Mutating a nanobody against an alkaline-shock protein

The surface this nanobody covers, on an alkaline-shock protein from Chloroflexota, consists of a helix, a neighbouring stretch of strand and the loop between them, with charged and hydrophobic side chains interspersed. All structures and binding effects here are model predictions, and experiments might show something different.

Target: MDNYHRGIETRLVDDQIVIDLYVVIEYGTRISEVAQNVMECVKFNVEKALGMPVAEVNVHVQGLRVSNKG

Starting nanobody: EVQLVESGGGLVQAGGSLRLSCAASGFEYANISSTWYRQAPGKEREWVAAIGQGRMTYYADSVKGRFTISRDNSKNTVYLQMNSLKPEDTAVYYCNVSNFYDADRRSTYWGQGTQVTVSS

Computed backbone of the complex, before any changes:
Amino acid sequence: MDNYHRGIETRLVDDQIVIDLYVVIEYGTRISEVAQNVMECVKFNVEKALGMPVAEVNVHVQGLRVSNKG
Amino acid sequence: EVQLVESGGGLVQAGGSLRLSCAASGFEYANISSTWYRQAPGKEREWVAAIGQGRMTYYADSVKGRFTISRDNSKNTVYLQMNSLKPEDTAVYYCNVSNFYDADRRSTYWGQGTQVTVSS
């Protein structure tokens, strides 16, 4: 979570924080479970640090990594 | 229309307990997160505890071990059980509800607040 270029972007919309995450996921992964855990972690850390609510965390899958064995 | 009503605040002596409730109408609780904040006079708003869409709970270090957040989706209500209260817990407590999993709603909602006063 400390890579400045791993695709975490923040915006302020109507005094509410919106976060965009850009990720690459291995094919066959349960994307919904992984994404939800990451979204909650990011929301928690940002809200705790800023004392401001995060209204939205959007996950953008930029690619899938295909393993050699399905 | 979304409405949030906090309740359960009051005056209590140090060491006592209170349970705050945040009841919501106008949206569906199953896919939201809820966060309690508090603000004492002359201080900045402080994040206290949160419960996510699943069953994950999160706490500020200052309340960890004393406060427990929970939800009852059948009643559209989030609770904050506050035990071992200290005078420094005195504040107006606000419930904030977020529908951040729903891109069409991109918003959070605040309640009016409920006063908690802990006397020494």

Numbering runs sequentially along each chain, not by an antibody scheme. Mutations are always in the binder, and each round is compared with the parent, the best design so far.

At the start, binder CDR3 spans the site, with F100 against target M39, K43 and V57, and Y101 hydrogen-bonded to target E40. Binder CDR2 lies along the helix, while framework Y37 and W110 rest on target P53 in the loop.

The first round tries R106→H and S107→D in CDR3. R106 forms a salt bridge with target E56, and S107 grazes target Q16 and A55. Computed binding is essentially unchanged, so the parent stays. H106 hydrogen-bonds to E56 and D107 remains peripheral, which suggests that the salt bridge is replaceable.

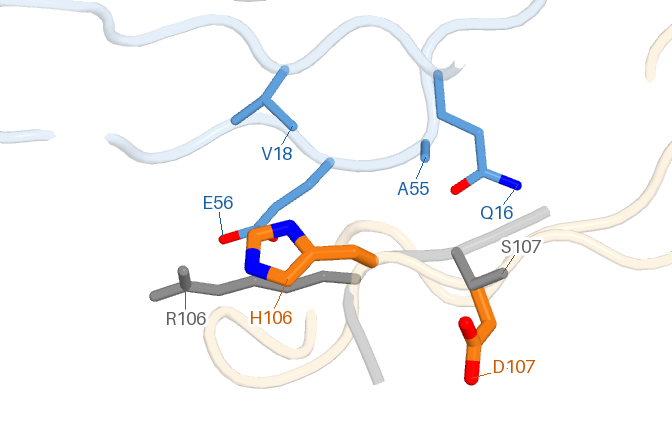
R106→H and S107→D near target Q16, A55 and E56, with old side chains gray, new ones orange and target residues blue. In every panel, a dashed line is a polar contact in that particular model; the text goes by what most predictions agree on, which may be fewer bonds.

Next come G54→D, R106→N and T108→F. G54 in CDR2 skims target E40, R106 pairs with target E56, and T108 hydrogen-bonds to target Q16 while resting on P53 and A55. The variant ranks worse and has no reliable pose. An aspartate could repel E40, and phenylalanine lacks threonine's hydroxyl, but either cause is conjecture.

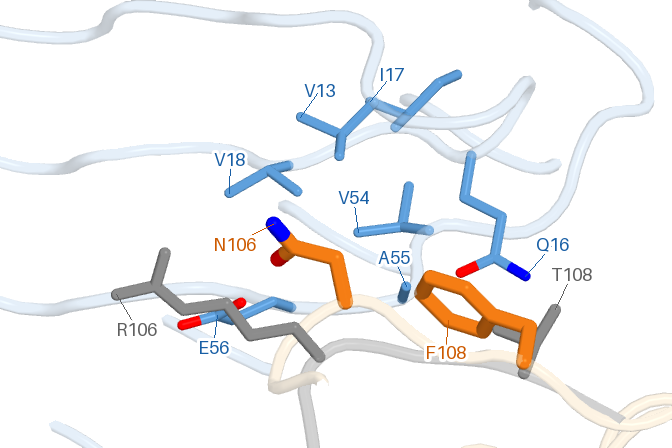
R106→N and T108→F overlaid on the parent's pose, near target Q16, A55 and E56.

Round 3 combines Q53→R, F100→A and R106→M. Q53 in CDR2 makes a backbone hydrogen bond with target E40, F100 covers target M39, K43 and V57, and R106 meets target E56. Computed binding goes down, and the placement becomes uncertain. Removing a large ring from the interface is a plausible cause, though the mutations cannot be separated.

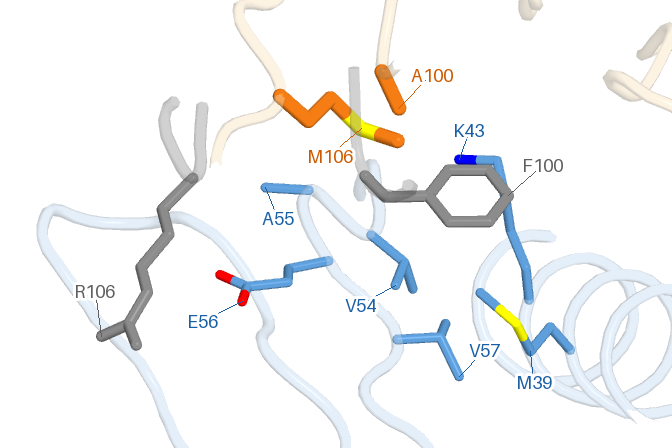
R106→M and F100→A overlaid on the parent's pose, near target M39, K43, E56 and V57.

S33→A, N96→R and N99→L follow. S33 in CDR1 brushes target K43; in CDR3, N96 lies against target P53 and N99 has no regular partner. This is a poorer predicted binder, with no dependable pose. A long, charged arginine may fit badly beside the proline.

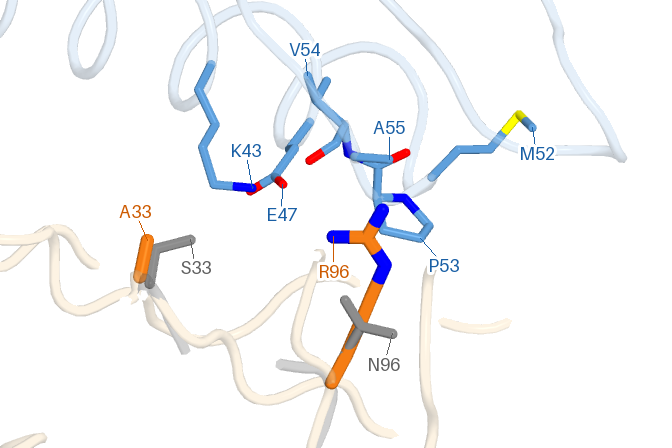
S33→A and N96→R overlaid on the parent's pose, near target K43, E47 and P53.

Round 5 makes two conservative mutations, S33→T and Y58→F. S33 is just within reach of target K43, and Y58 in CDR2 leans on target F44. The pair is predicted to be tolerated, with no clear gain, and is not kept. T33 now contacts target K43 and F44, F58 contacts C41 and F44, and binder M56 reaches target N37. The tyrosine hydroxyl appears dispensable.

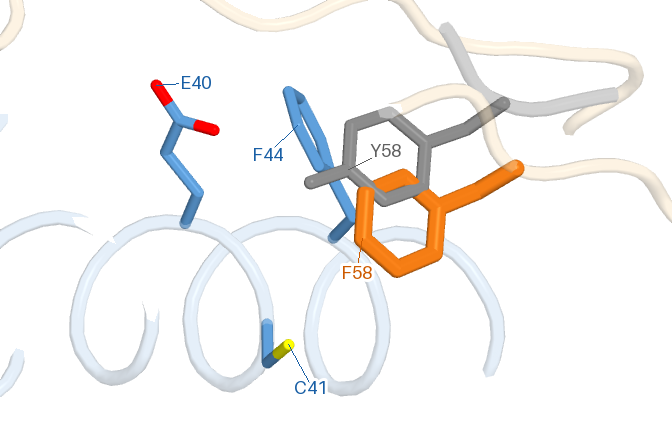
Y58→F beside target E40, C41 and F44.

In round 6, Y58→F is joined by N96→R and F100→L. The old residues sit on target F44, on P53, and on M39, K43 and V57, respectively. The set is predicted to diminish binding and yields no trustworthy pose. Since F58 was tolerated before, suspicion falls on the arginine or the lost ring at 100.

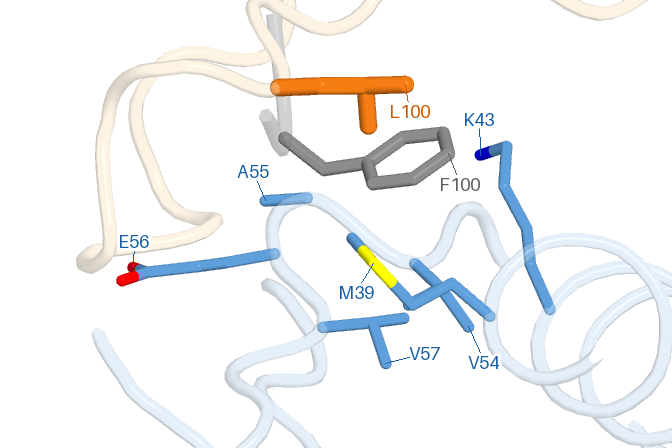
F100→L overlaid on the parent's pose, near target M39, K43 and V57.

Round 7 pairs S33→T with Q53→R, replacing a light touch on target K43 and a residue with a backbone hydrogen bond to target E40. The variant ranks better and becomes the parent. T33 again lies against target K43 and F44, and R53 hydrogen-bonds to target Q36. Threonine's methyl may improve the fit, while a positive charge may suit the vicinity of E40. Each has appeared in a discarded variant, so the accompanying mutations seem to matter.

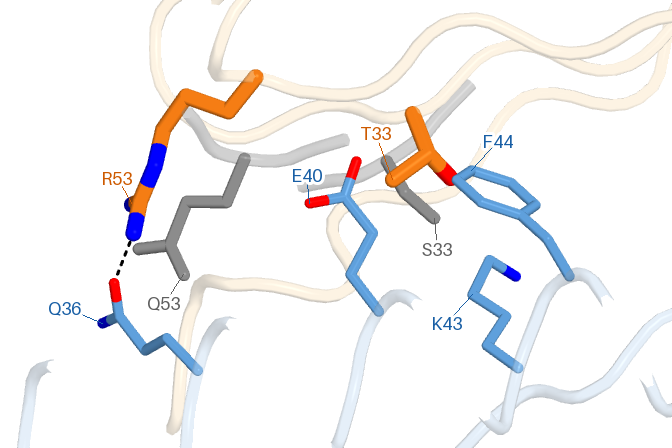
Q53→R and S33→T among target Q36, E40, K43 and F44.

Y101→V, R106→L and T108→S all fall in CDR3. Y101 hydrogen-bonds to target E40, R106 rests on target E56, and T108 bonds to target Q16 and covers P53 and A55. Computed binding drops, with no settled pose. Valine cannot replace the tyrosine's side-chain hydrogen bond, and serine offers less packing surface; both could contribute.

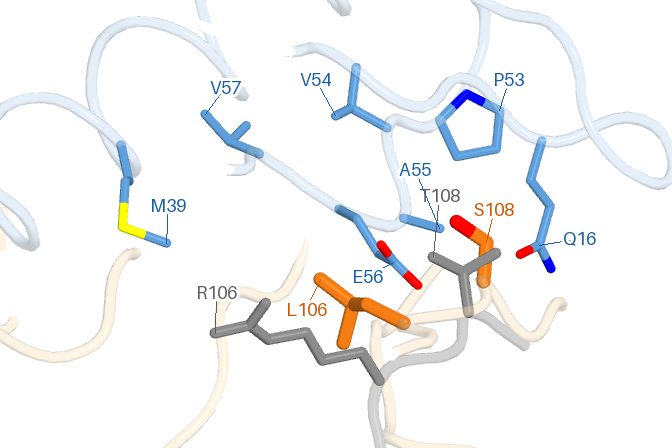
R106→L and T108→S overlaid on the parent's pose, near target Q16, P53, A55 and E56.

Round 9 tests T35→S, Y58→S and R106→N. T35 in CDR1 grazes target F44 and E47, Y58 lies on F44, and R106 on target E56. The result is a far poorer predicted binder. Its pose is too uncertain to show which shortened side chain matters.

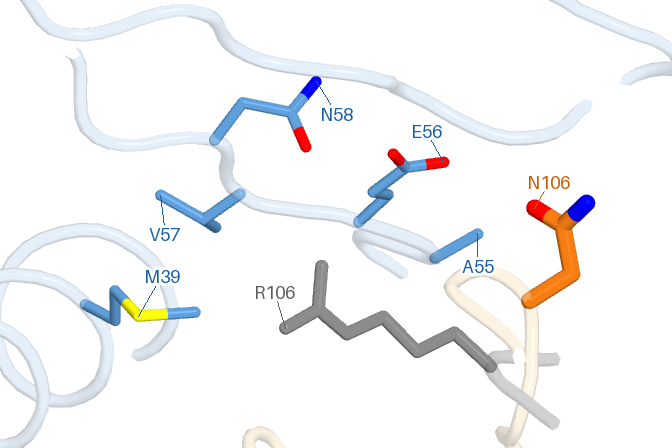
R106→N near target M39, E56 and V57.

The next mutations are G52→L, N99→A and T108→S. G52 in CDR2 sits just off target E40 and F44, N99 has no lasting contact, and T108 engages target Q16, P53 and A55. Together they are predicted to be very damaging, and no convincing pose emerges. There may be too little room for leucine against the helix.

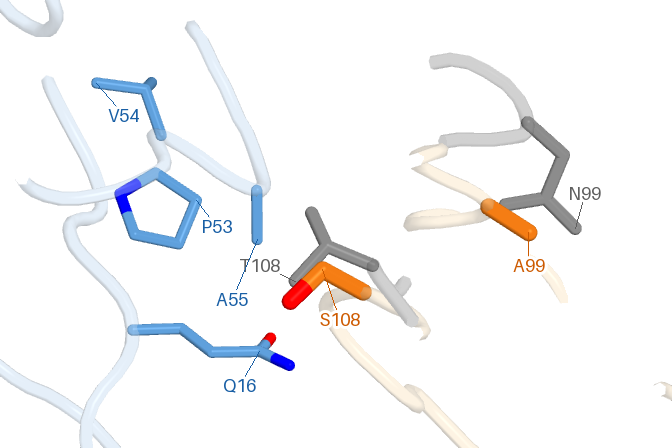
T108→S and N99→A overlaid on the parent's pose, near target Q16, P53 and A55.

Round 11 brings A103→P, D104→F and R106→M to CDR3. A103 and D104 make no consistent contact, while R106 rests on target E56. The set is predicted to boost binding and is carried forward. The pose shifts: P103 meets target S32, F104 settles among target I31, A35, V59 and V61, and M106 lies against target K43, V54, E56 and V57. The backbones of F104 and M106 hydrogen-bond to those of V59 and V57, respectively. CDR3 thus seems to pair with the target strand while covering hydrophobic surface, perhaps steadied by proline. M106 brought no gain in the company it had in round 3, so the credit goes to the combination.

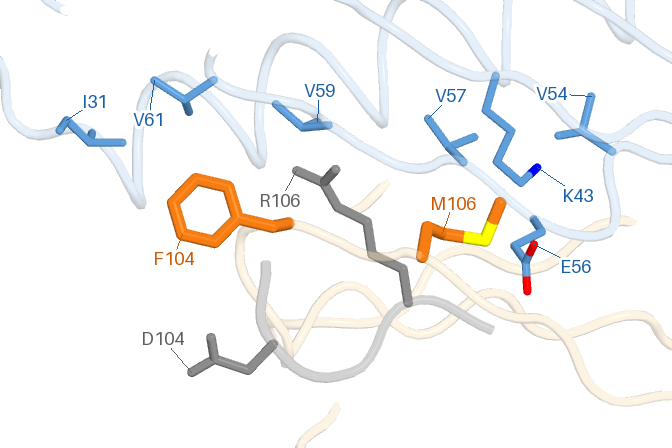
R106→M and D104→F near target I31, K43, V57, V59 and V61, with the old binder overlaid on the new pose.

F104→W, R105→S and T108→M come next. F104 occupies the patch around target I31 and V59, R105 forms a salt bridge with target E56, and T108 pairs backbones with target A55. Computed binding falls steeply. The pose moves, W104 and S105 have no stable contacts, and M108 touches target P53 and A55 without the backbone bond. Tryptophan may be too large for the patch, though the lost salt bridge could also count.

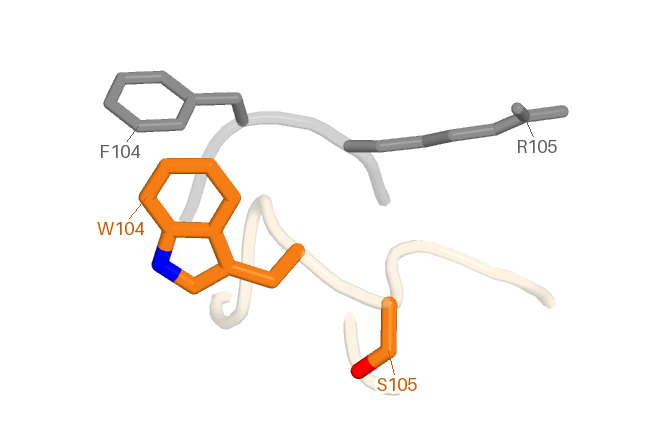
F104→W and R105→S, with the old binder overlaid on the new pose.

Round 13 tries F100→L, F104→N and T108→S. F100 now covers target M39 and E40, with a backbone hydrogen bond to Q36; F104 and T108 hold the strand and loop at target V59 and A55. The variant ranks far worse and cannot be placed with confidence. Polar asparagine is probably a poor match for the hydrophobic patch, and the other two mutations also give up packing surface.

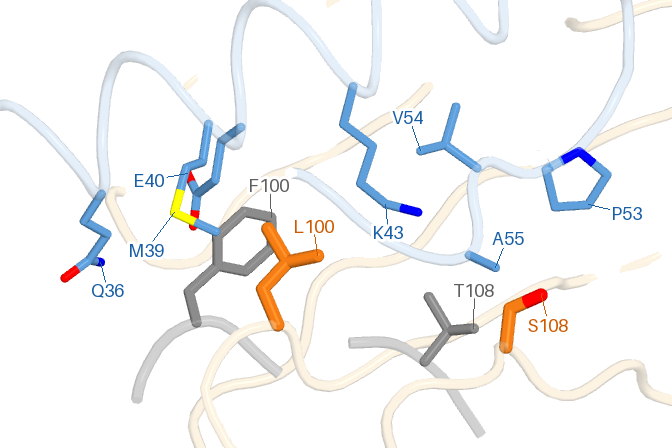
F100→L and T108→S near target Q36, M39, E40 and A55.

I32→L, Y58→G and S98→G change one residue in each CDR. I32 has no steady partner, Y58 leans on target F44, and S98 on target K43. Computed binding goes up sharply, making this the parent. The new residues barely reach the target: L32 skims E40, G58 skims F44, and G98 skims E40 and K43. Binder T33, however, gains backbone hydrogen bonds with E40 and packing on K43, while binder R53 loses some contact with target Q36 and E40. Removing bulk may let CDR1 seat closer to the helix, though no mutation is isolated.

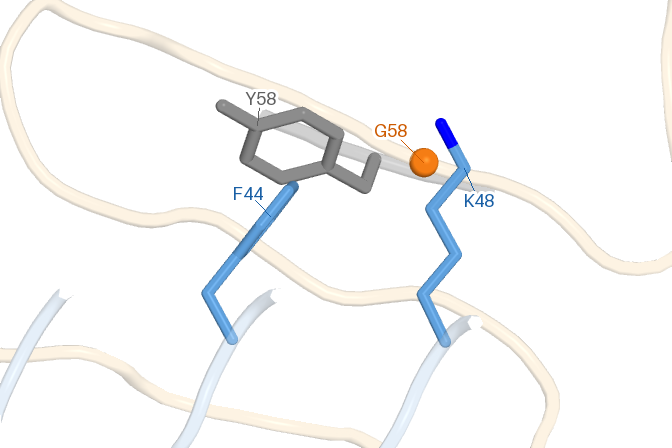
Y58→G near target F44 and K48.

Round 15 introduces A50→L and I51→M in CDR2, with M106→I. A50 sits against target F44, I51 grazes it, and M106 contacts target M39, E40, K43 and V57. These are predicted to diminish binding greatly, leaving the pose unresolved. Leucine may crowd F44, and branched isoleucine may not fit where flexible methionine does.

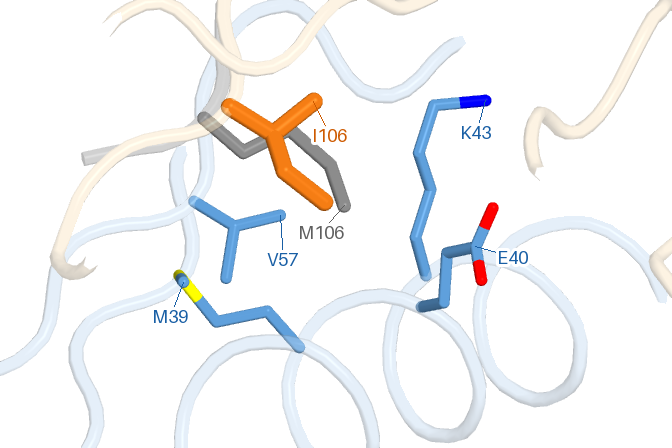
M106→I among target M39, E40, K43 and V57.

Then come G52→M, F100→H and M106→N. G52 is at the edge of target F44, F100 covers target Q36, M39 and E40, and M106 bridges helix and strand. The variant is a much poorer predicted binder. M52 reaches target C41 and F44, and H100 and N106 both hydrogen-bond to E40. N106 keeps the backbone bond to target V57 but no longer packs against it or K43. The added polar bonds apparently fail to offset lost hydrophobic contact or possible crowding at 52.

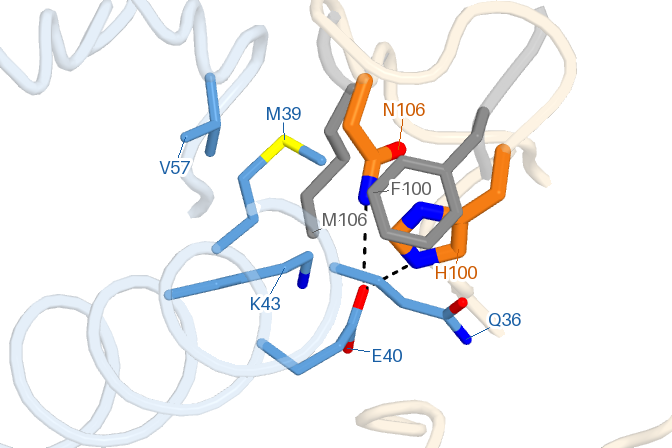
M106→N and F100→H among target Q36, M39, E40, K43 and V57.

Round 17 tests G58→L and V97→I, at positions that only brush target F44 and K43, respectively. Computed binding goes down markedly. L58 gains contact with F44 and I97 has no regular contact, while binder T33 loses the backbone bonds with target E40 and the K43 packing gained in round 14. This reversal supports the idea that bulk at 58 holds CDR1 off the helix, although V97→I may share the blame.

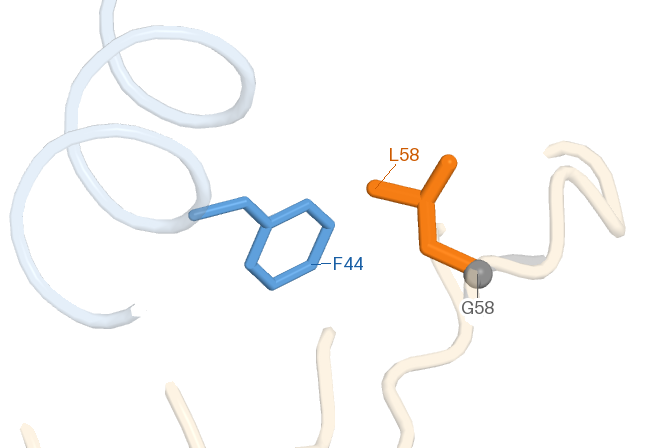
G58→L beside target F44, with the old binder overlaid on the new pose.

T33→E, F100→V and D102→E make up round 18. T33 hydrogen-bonds to target E40 and lies against K43 and F44, F100 covers target Q36, M39 and E40, and D102 grazes Q36. The variant ranks far worse. E33 barely reaches E40 and K43, V100 keeps only Q36 and M39, and E102 has no persistent contact. Glutamate at 33 probably repels E40, on top of losing threonine's bonds.

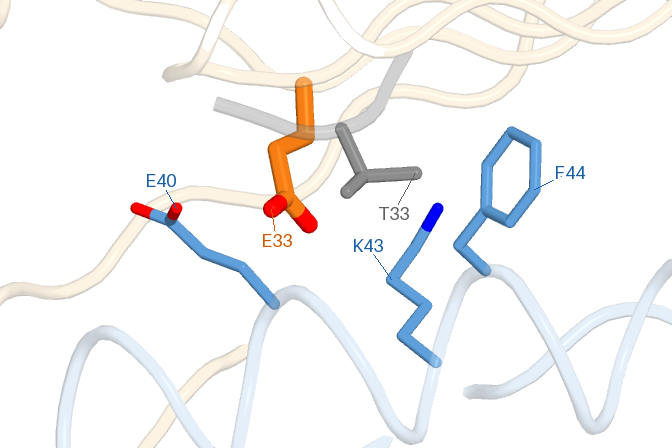
T33→E near target E40, K43 and F44.

The best design is the one from round 14, carrying I32→L, S33→T, Q53→R, Y58→G, S98→G, A103→P, D104→F and R106→M. It ranks far better than the start, and its predicted interface is confident.

Final nanobody: EVQLVESGGGLVQAGGSLRLSCAASGFEYANLTSTWYRQAPGKEREWVAAIGRGRMTGYADSVKGRFTISRDNSKNTVYLQMNSLKPEDTAVYYCNVGNFYDPFRMSTYWGQGTQVTVSS

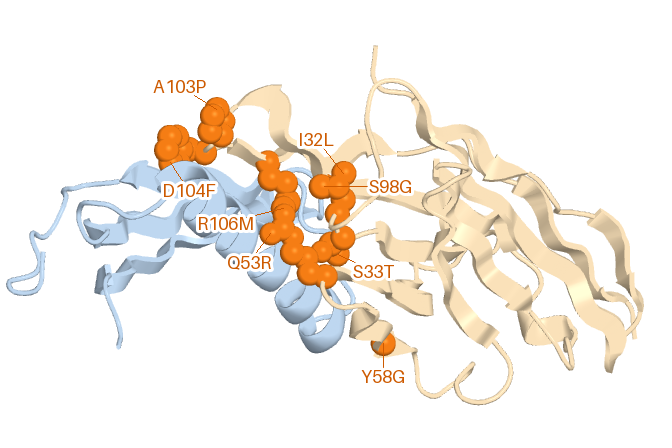
The final complex, with the target pale blue, the binder pale orange and side chains that differ from the start as orange spheres.

The predictions favor a CDR3 that runs alongside the target, with the backbones of binder 104, 106 and 108 bonded to target V59, V57 and A55. They favor phenylalanine at 104 for the patch of target I31, A35, V59 and V61, methionine at 106 between helix and strand, phenylalanine at 100 over target M39, and threonine at 108. On the helix, they favor a compact hydrogen-bonding threonine at binder 33 against target E40, K43 and F44, arginine at 53 near target N37 and E40, and small residues at 50, 52, 58 and 98. Framework Y37, R45 and W110 cover target P53 in the loop.

With the caveat that mutations were always tested in groups, the predictions argue against an acidic residue facing target E40, bulk crowding target F44, arginine at binder 96, tryptophan at 104, and smaller or polar replacements for the hydrophobic side chains at 100, 104 and 106.